# A nanobody against an Agaricales EF-hand protein

The starting design is a 116-residue nanobody set against a largely helical face of its target, an EF-hand domain-containing protein from Agaricales. All structures and binding outcomes here come from computation, not measurement.

Target sequence: MRAETPEPSRVQGRRNNIANVQLLDDEGGISDQLEVCLKHIFAKYCVPPPPVSVASAKHILLVPPEGAYLSQDGLDQWAKDTNGHPFSQETKEELVEFLDVTESGELTFKGFLQIYQLQTENDEEETWRDLSNHGFDRTLKLVATRTEDITPTEPQP

Starting nanobody: QVQLQESGGGLVQPGGSLRLSCAASGDVSSIGSLGWYRQSPGKQRELVATIIDNKLILHVYSVKGRFTISRENAKNAWYLQMNSLKPEDTGVYYCHAVTYDDEKSWGQGTQVTVSS

Folding the sequences together gives this model.
Amino acid sequence: MRAETPEPSRVQGRRNNIANVQLLDDEGGISDQLEVCLKHIFAKYCVPPPPVSVASAKHILLVPPEGAYLSQDGLDQWAKDTNGHPFSQETKEELVEFLDVTESGELTFKGFLQIYQLQTENDEEETWRDLSNHGFDRTLKLVATRTEDITPTEPQP
Amino acid sequence: QVQLQESGGGLVQPGGSLRLSCAASGDVSSIGSLGWYRQSPGKQRELVATIIDNKLILHVYSVKGRFTISRENAKNAWYLQMNSLKPEDTGVYYCHAVTYDDEKSWGQGTQVTVSS
């Protein structure tokens, strides 16, 4: 017999964050725990892509290579996966004006962190929603990777 | 199409506060970002603050900590709360909406004058 009533884990309204999980540090910056999650998310879309993992994908958090950035395509794909829409061209122009970008106007990881710092300061639940869309639970653990293989595309020589 | 109408401008002393409102009508659900721009005398119109996807807020450095952008979904309205106003904040303030399809709409503008 399936126990339907005492298993509310799909309905997260009854689960509170654990006291030692925080998105922003005491100074209002991105916490170390959140930064690890954001590295994984950024790395799904960045150029150059992270190296191919030799371990099973079940356990691998991606890390972006030094100097990586989001191209226009990467930014659009991230926005679609996270928000349901790519950014309009005018909105991309606004982002370039305020955020850390390469000389060609492409979003760096530092710029990506700026987005999440501003978003989290405004409404922490929006950041939790983004994390959930990317497979993280409320303890900042990558749950979707435990049930799926993730093989990043490696650069071709 | 989206139509925008600003209100709330006026004359205020330095250190004072104003709250600008931008009422939107038409295809409001298509709005991807809404921003406040200002045009100071003799200068080009510049972005002051914007809210993207109702969650990401960007401000120019000169207004950080003093201006707050917010939205009231029930009224299809956005606000710019301006505190600690300075004479350099004087100008015409416009709201600007960009839809997910890159359609742009401007309000008519509202005058803000900060003077003793």

Residues are numbered sequentially along each chain, not by an antibody scheme. The binder's CDR2 lies across a hydrophobic patch formed by target Phe87, Leu95, Phe98 and Ile115, and reaches polar Asn83 and Asp130. Its framework meets target Glu94 and Phe98, while CDR3 follows the target from His85 to Glu90. Every edit is to the binder, and each variant is built on the best design so far.

## 1. Leu58 to Phe, Asp102 to Val

In CDR2, Leu58 rests on target Leu95 and Phe98. In CDR3, Asp102 lies against target Ser88 and Gln89 and hydrogen-bonds to the backbone of Gln89 and Glu90. The model estimates that the edits greatly diminish binding. No reliable pose emerges. Valine cannot make aspartate's side-chain hydrogen bonds, and phenylalanine may crowd the patch.

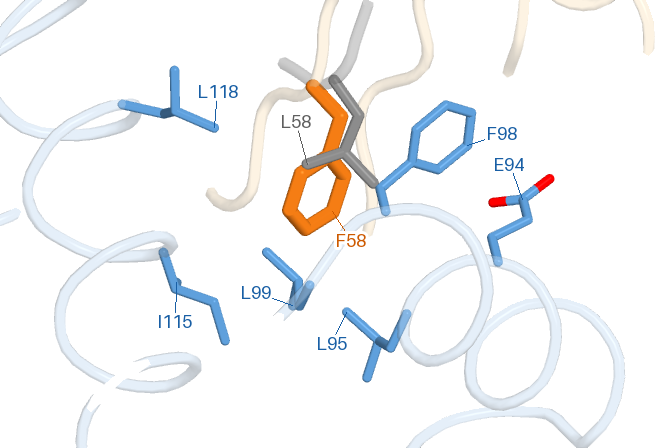
Leu58 to Phe near target Leu95, Phe98 and Ile115, with the old side chain gray, the new one orange and target residues blue. Throughout, dashed lines are the polar contacts of just the one model drawn; a bond that most other predictions lack is treated as absent in the text.

## 2. Ser33 to Lys, Glu103 to Arg

Ser33 in CDR1 only grazes target Thr91 and Glu94, and Glu103 in CDR3 has no lasting contact. The predicted outcome is a gain in binding, and both edits are carried forward. Lys33 packs against both target residues and forms a salt bridge with Glu94, although Leu58 loses touch with target Leu95. The bridge is the likeliest cause, but Arg103, still without steady contact, may also help by adding positive charge near an acidic surface.

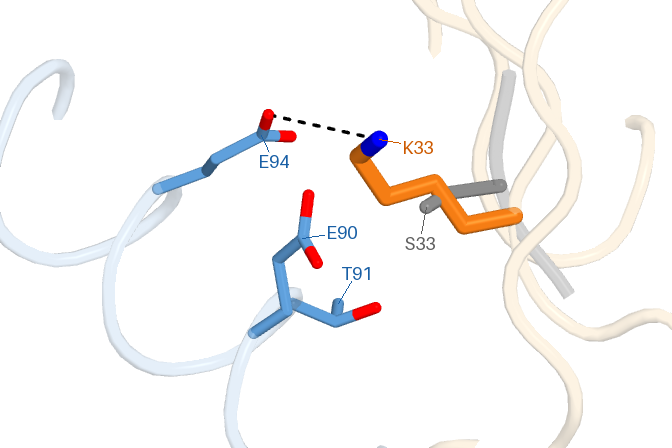
Ser33 to Lys beside target Glu90, Thr91 and Glu94.

## 3. Asp53 to Asn, Leu56 to Ser

In CDR2, Asp53 hydrogen-bonds to target Asn83, and Leu56 rests on target Ile115. Once these edits are made, the binder is expected to grip far more loosely. Its placement becomes uncertain, plausibly because small, polar serine cannot cover a hydrophobic surface, though the lost charge at 53 may contribute.

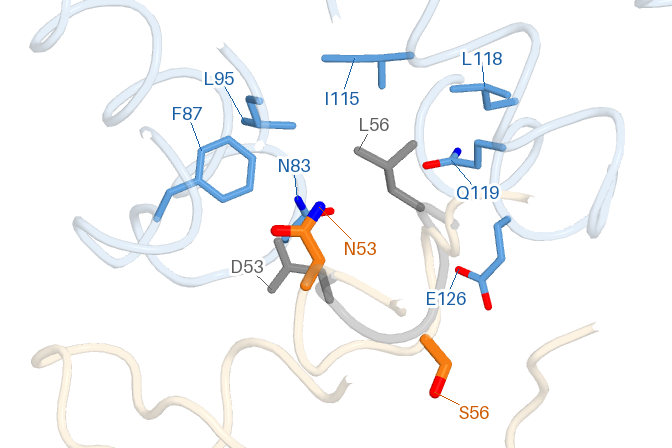
Leu56 to Ser and Asp53 to Asn, laid onto the earlier pose, near target Ile115 and Asn83.

## 4. Asp53 to Glu, Tyr100 to His

Asp53 bonds to target Asn83, while Tyr100 in CDR3 leans on target His85. Predicted binding moves sharply upward, and both edits are kept. Glu53 touches Asn83 without the hydrogen bond, and His100 still meets His85. Elsewhere, binder Thr50 gains a hydrogen bond to target Glu94 and Lys55 a backbone bond to target Asn122, while Lys33 leaves target Thr91. The edited residues' own contacts do not explain the gain, which may reflect a subtle reseating.

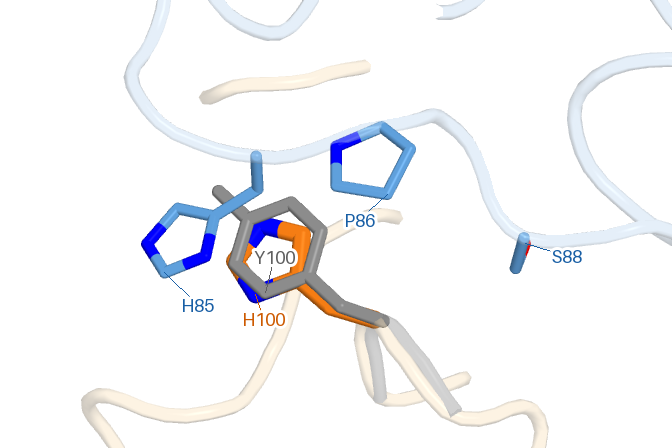
Tyr100 to His beside target His85, Pro86 and Ser88.

## 5. Asn54 to Gly, Ile57 to Ala

In CDR2, Asn54 has no stable partner, and Ile57 lies against target Asn122. The predicted affinity exceeds that of the best design so far, so both edits stay. Gly54 merely brushes Asn122, and Ala57 brushes target Leu118. The hydrogen bonds from binder Tyr37 to target Glu94 and from Lys55 to Asn122 disappear. Contacts thus offer no explanation, though smaller residues may let the loop turn more easily.

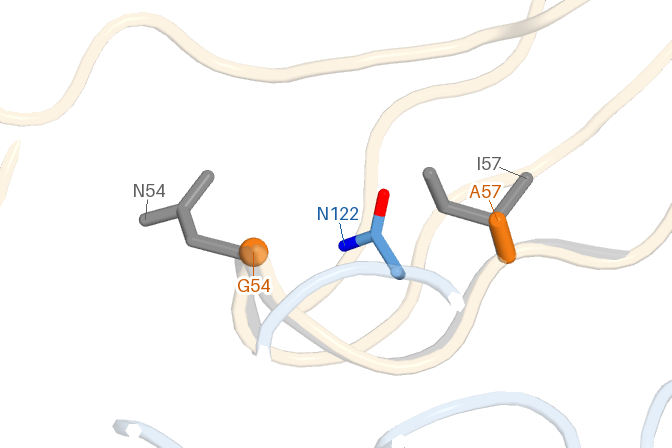
Ile57 to Ala and Asn54 to Gly near target Asn122.

## 6. Thr50 to Ala, Thr99 to Gly

Thr50 in CDR2 packs and hydrogen-bonds with target Glu94, whereas Thr99 in CDR3 skims target Ser88. The model estimates much weaker binding. Ala50 hardly reaches Glu94, and Gly99 still skims Ser88. Binder Tyr37 regains its bond to Glu94, but this apparently cannot offset the missing hydroxyl, a more flexible CDR3, or both.

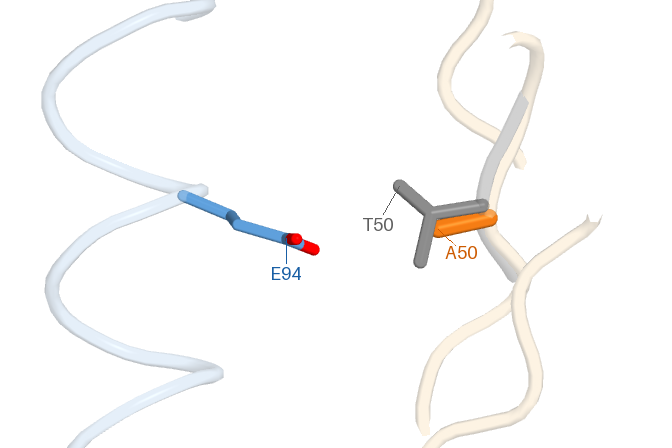
Thr50 to Ala beside target Glu94.

## 7. Glu53 to Asn, His100 to Tyr

Glu53 rests against target Asn83, and His100 against target His85. The computed outcome is a loss of binding. Both new residues keep the same partners, so the contacts leave the cause unclear. The result agrees with variant 4 in favoring the Glu53 and His100 pair, without separating their effects.

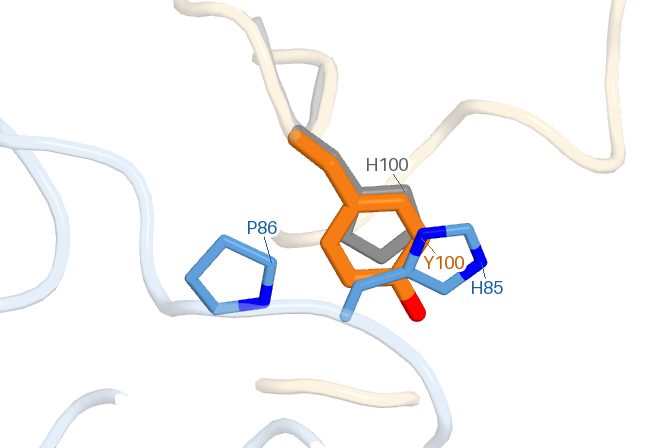
His100 to Tyr beside target His85 and Pro86.

## 8. Lys55 to Ser, Lys104 to Gly

Lys55 in CDR2 hydrogen-bonds to target Asn83, lies along Gln119 and Glu126, and forms a salt bridge with Asp130. Lys104 in CDR3 pairs with target Glu90. With these edits, the modelled grip is looser. Ser55 makes only a backbone bond to target Asn122, Gly104 has no steady partner, and binder Ile52 leaves target Phe87. Losing the salt bridges probably accounts for the decline.

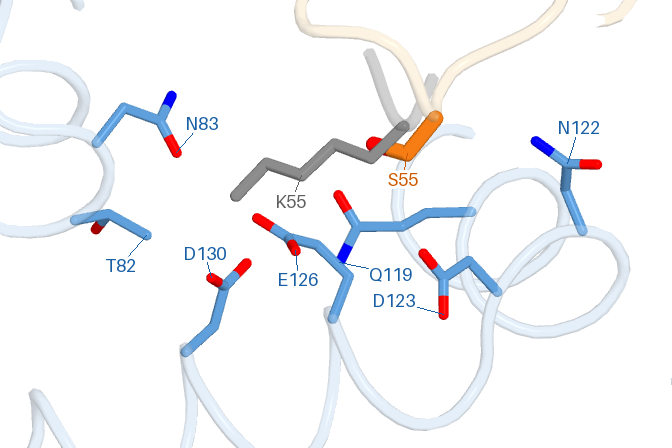
Lys55 to Ser among target Asn83, Asn122, Glu126 and Asp130.

## 9. His96 to Tyr, Lys104 to Asp

His96 in CDR3 grazes target Glu90, the salt-bridge partner of Lys104. Predicted binding heads steeply downward, with no dependable pose. Aspartate would turn attraction to Glu90 into repulsion, and the larger tyrosine may add crowding.

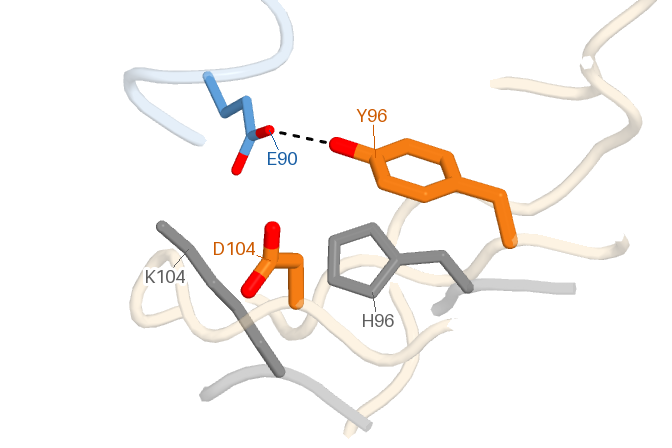
Lys104 to Asp and His96 to Tyr near target Glu90.

## 10. Leu56 to Phe, Leu58 to Phe

Leu56 covers target Ile115 and Leu118, and Leu58 sits on target Phe98. The expected affinity falls far short of the best design so far. Yet Phe56 reaches target Phe87, Ile115 and Gln119, and Phe58 spreads over Leu95, Phe98, Leu99 and Leu118. Broader contact need not mean better fit: the rigid rings may strain the packing.

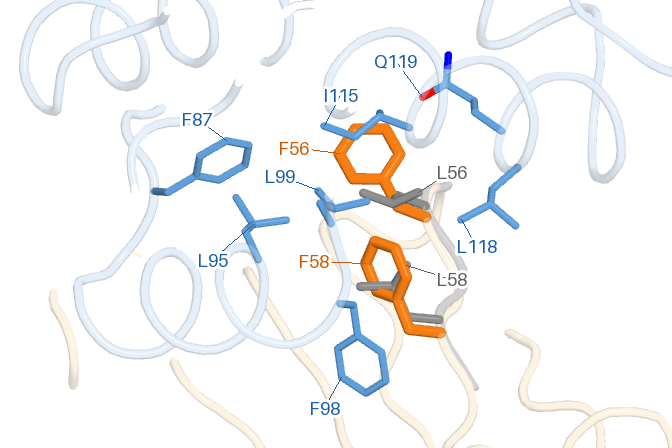
Leu56 to Phe and Leu58 to Phe among target Phe87, Leu95, Phe98 and Ile115.

## 11. Gly54 to Ala, Leu58 to Pro

Gly54 lightly touches target Asn122, and Leu58 contacts target Phe98. The model estimates a large drop in binding and cannot place the binder with confidence. Proline removes a backbone hydrogen-bond donor and may distort the strand, while alanine may restrict the turn.

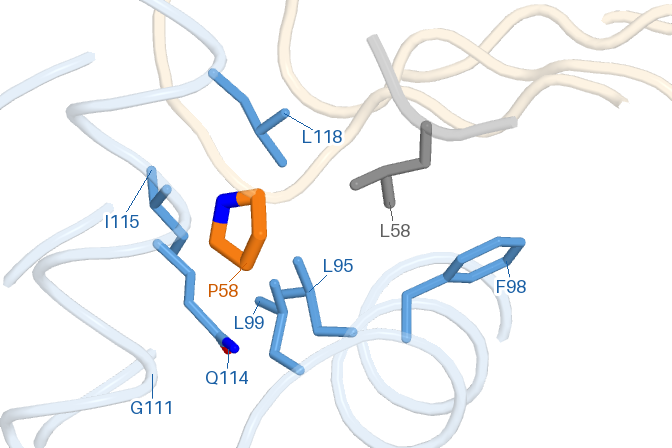
Leu58 to Pro, laid onto the earlier pose, near target Leu95, Phe98 and Leu118.

## 12. Lys33 to Ser, Lys55 to Arg

Lys33 now forms salt bridges with target Glu90 and Glu94, and Lys55 with target Asp130. The predicted outcome is a heavy loss of binding. Arg55 keeps its links to target Asn83 and Asp130 and adds bonds to Glu126 and the Thr82 backbone. Ser33, however, only grazes target Thr91, and binder Thr50 loses its bond to Glu94. Together with variant 2, this suggests that Lys33 matters, though arginine may carry its own cost.

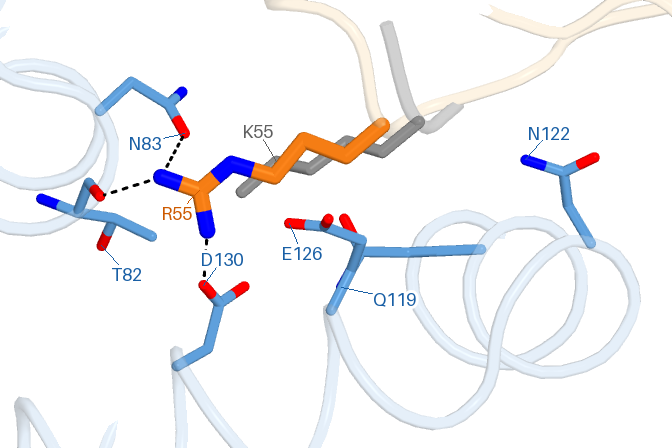
Lys55 to Arg among target Thr82, Asn83, Glu126 and Asp130.

## 13. Val98 to Ile, Asp102 to Phe

Val98 in CDR3 lies against target Glu90, and Asp102 meets target Ser88 and bonds to the Gln89 backbone. After these edits, the binder is predicted to hold much less tightly. Ile98 keeps its contact, but Phe102 touches only Ser88, and binder Lys33 loses its bridge to Glu90. A bulky nonpolar ring seems ill suited to this polar site.

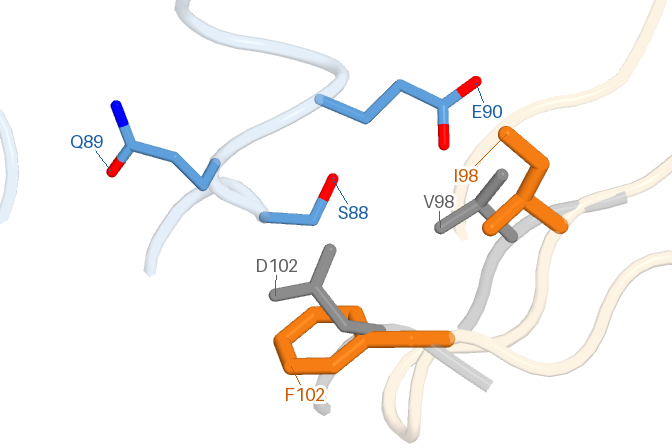
Asp102 to Phe and Val98 to Ile beside target Ser88, Gln89 and Glu90.

## 14. Leu58 to Pro, Thr99 to Ser

Leu58 leans on target Phe98, while Thr99 scarcely meets target Ser88. Computed binding turns strongly downward, and no trustworthy pose is found. Proline, shared with variant 11, is a likelier cause than the conservative serine edit.

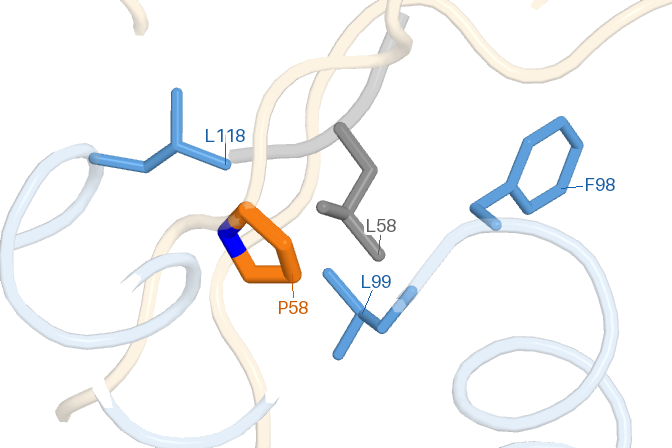
Leu58 to Pro near target Phe98, Leu99 and Leu118.

## 15. Lys55 to Glu, Leu58 to Trp

Lys55 pairs with target Asp130, and Leu58 packs against target Phe98. The predicted affinity trails the best design so far by a wide margin, and the pose is unresolved. Glutamate would face acidic Glu126 and Asp130 on the target, and tryptophan may be too large. Either could suffice.

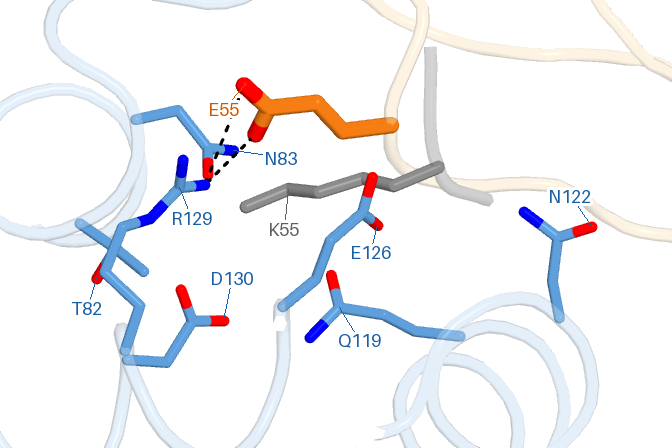
Lys55 to Glu among target Asn83, Glu126, Arg129 and Asp130.

## 16. Gly54 to Ser, Asp102 to Ser

Gly54 sits at the edge of target Asn122, and Asp102 bonds to the backbone of target Gln89. The model estimates greatly reduced binding, with no settled pose. Serine may be a poor stand-in for the carboxylate at 102, and the CDR2 turn may need glycine's freedom.

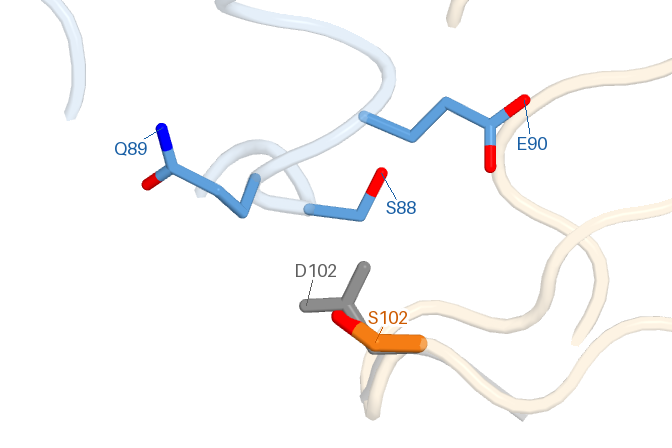
Asp102 to Ser, laid onto the earlier pose, beside target Ser88, Gln89 and Glu90.

## 17. Thr50 to Ile, Asp102 to Glu

Thr50 hydrogen-bonds to target Glu94, and Asp102 fits against target Ser88 and Gln89. The expected outcome is a large loss of binding. Ile50 touches target Glu94 and Phe98 without a hydrogen bond, and binder Tyr37 again bonds to Glu94. Glu102 keeps the backbone bond but no longer packs against Gln89. As in variant 6, the missing hydroxyl may matter, as may the longer acid.

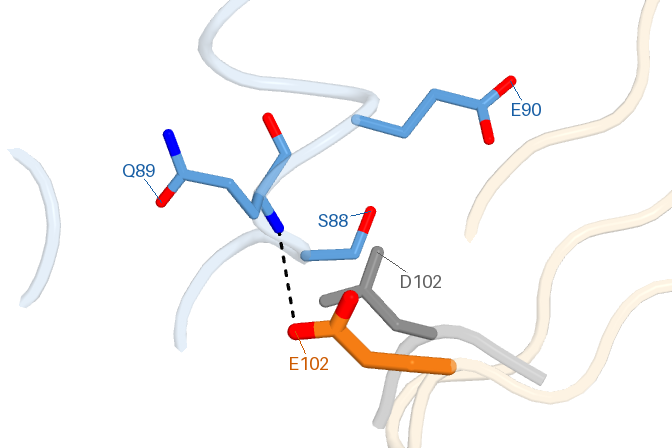
Asp102 to Glu beside target Ser88, Gln89 and Glu90.

## 18. Glu53 to Gly, His100 to Tyr

Glu53 contacts target Asn83, and His100 contacts target His85. With these edits in place, the predicted grip is far looser, and no convincing pose remains. Variant 7 also carries Tyr100 and loses less, which points to glycine as an added cost, perhaps by abandoning Asn83 or loosening the loop.

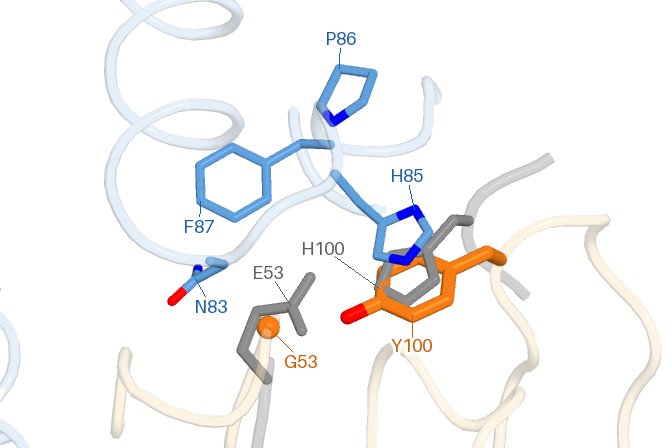
His100 to Tyr and Glu53 to Gly near target Asn83, His85 and Phe87.

## What this target wants from a binder

The best design overall is variant 5, which carries Lys33, Glu53, Gly54, Ala57, His100 and Arg103. Its modelled interface is confident, and it is predicted to bind far better than the start.

Final nanobody: QVQLQESGGGLVQPGGSLRLSCAASGDVSSIGKLGWYRQSPGKQRELVATIIEGKLALHVYSVKGRFTISRENAKNAWYLQMNSLKPEDTGVYYCHAVTHDDRKSWGQGTQVTVSS

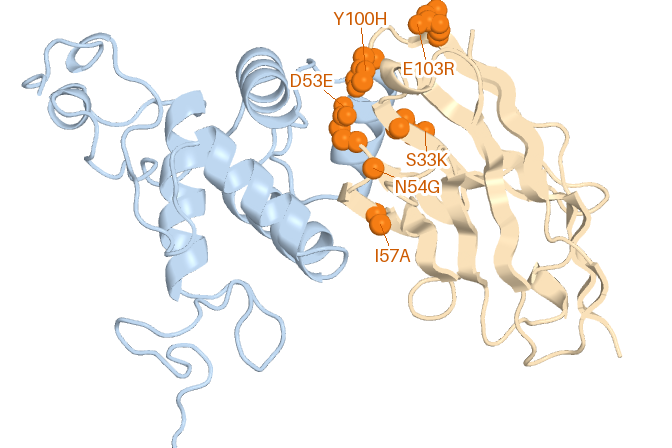
The final complex, with the target pale blue, the binder pale orange and side chains that differ from the start as orange spheres.

Because the edits come in pairs, preferences at single positions remain inferences. The predictions favor an aliphatic center, with binder Leu47, Ile52, Leu56, Leu58 and Val60 covering target Phe87, Leu95, Phe98, Ile115 and Leu118. Around it, they favor positive charge facing the target's acids: Lys33 at Glu90 and Glu94, Lys104 at Glu90, and Lys55 at Asp130.

They also favor Thr50's hydroxyl at target Glu94, the short acid Asp102 at the target Gln89 backbone, Glu53 and His100 together at target Asn83 and His85, and small residues at 54 and 57, particularly glycine at 54. They disfavor aromatic rings or proline at 58, serine or phenylalanine at 56, replacements for Thr50 or Asp102, and removal or reversal of the lysine charges.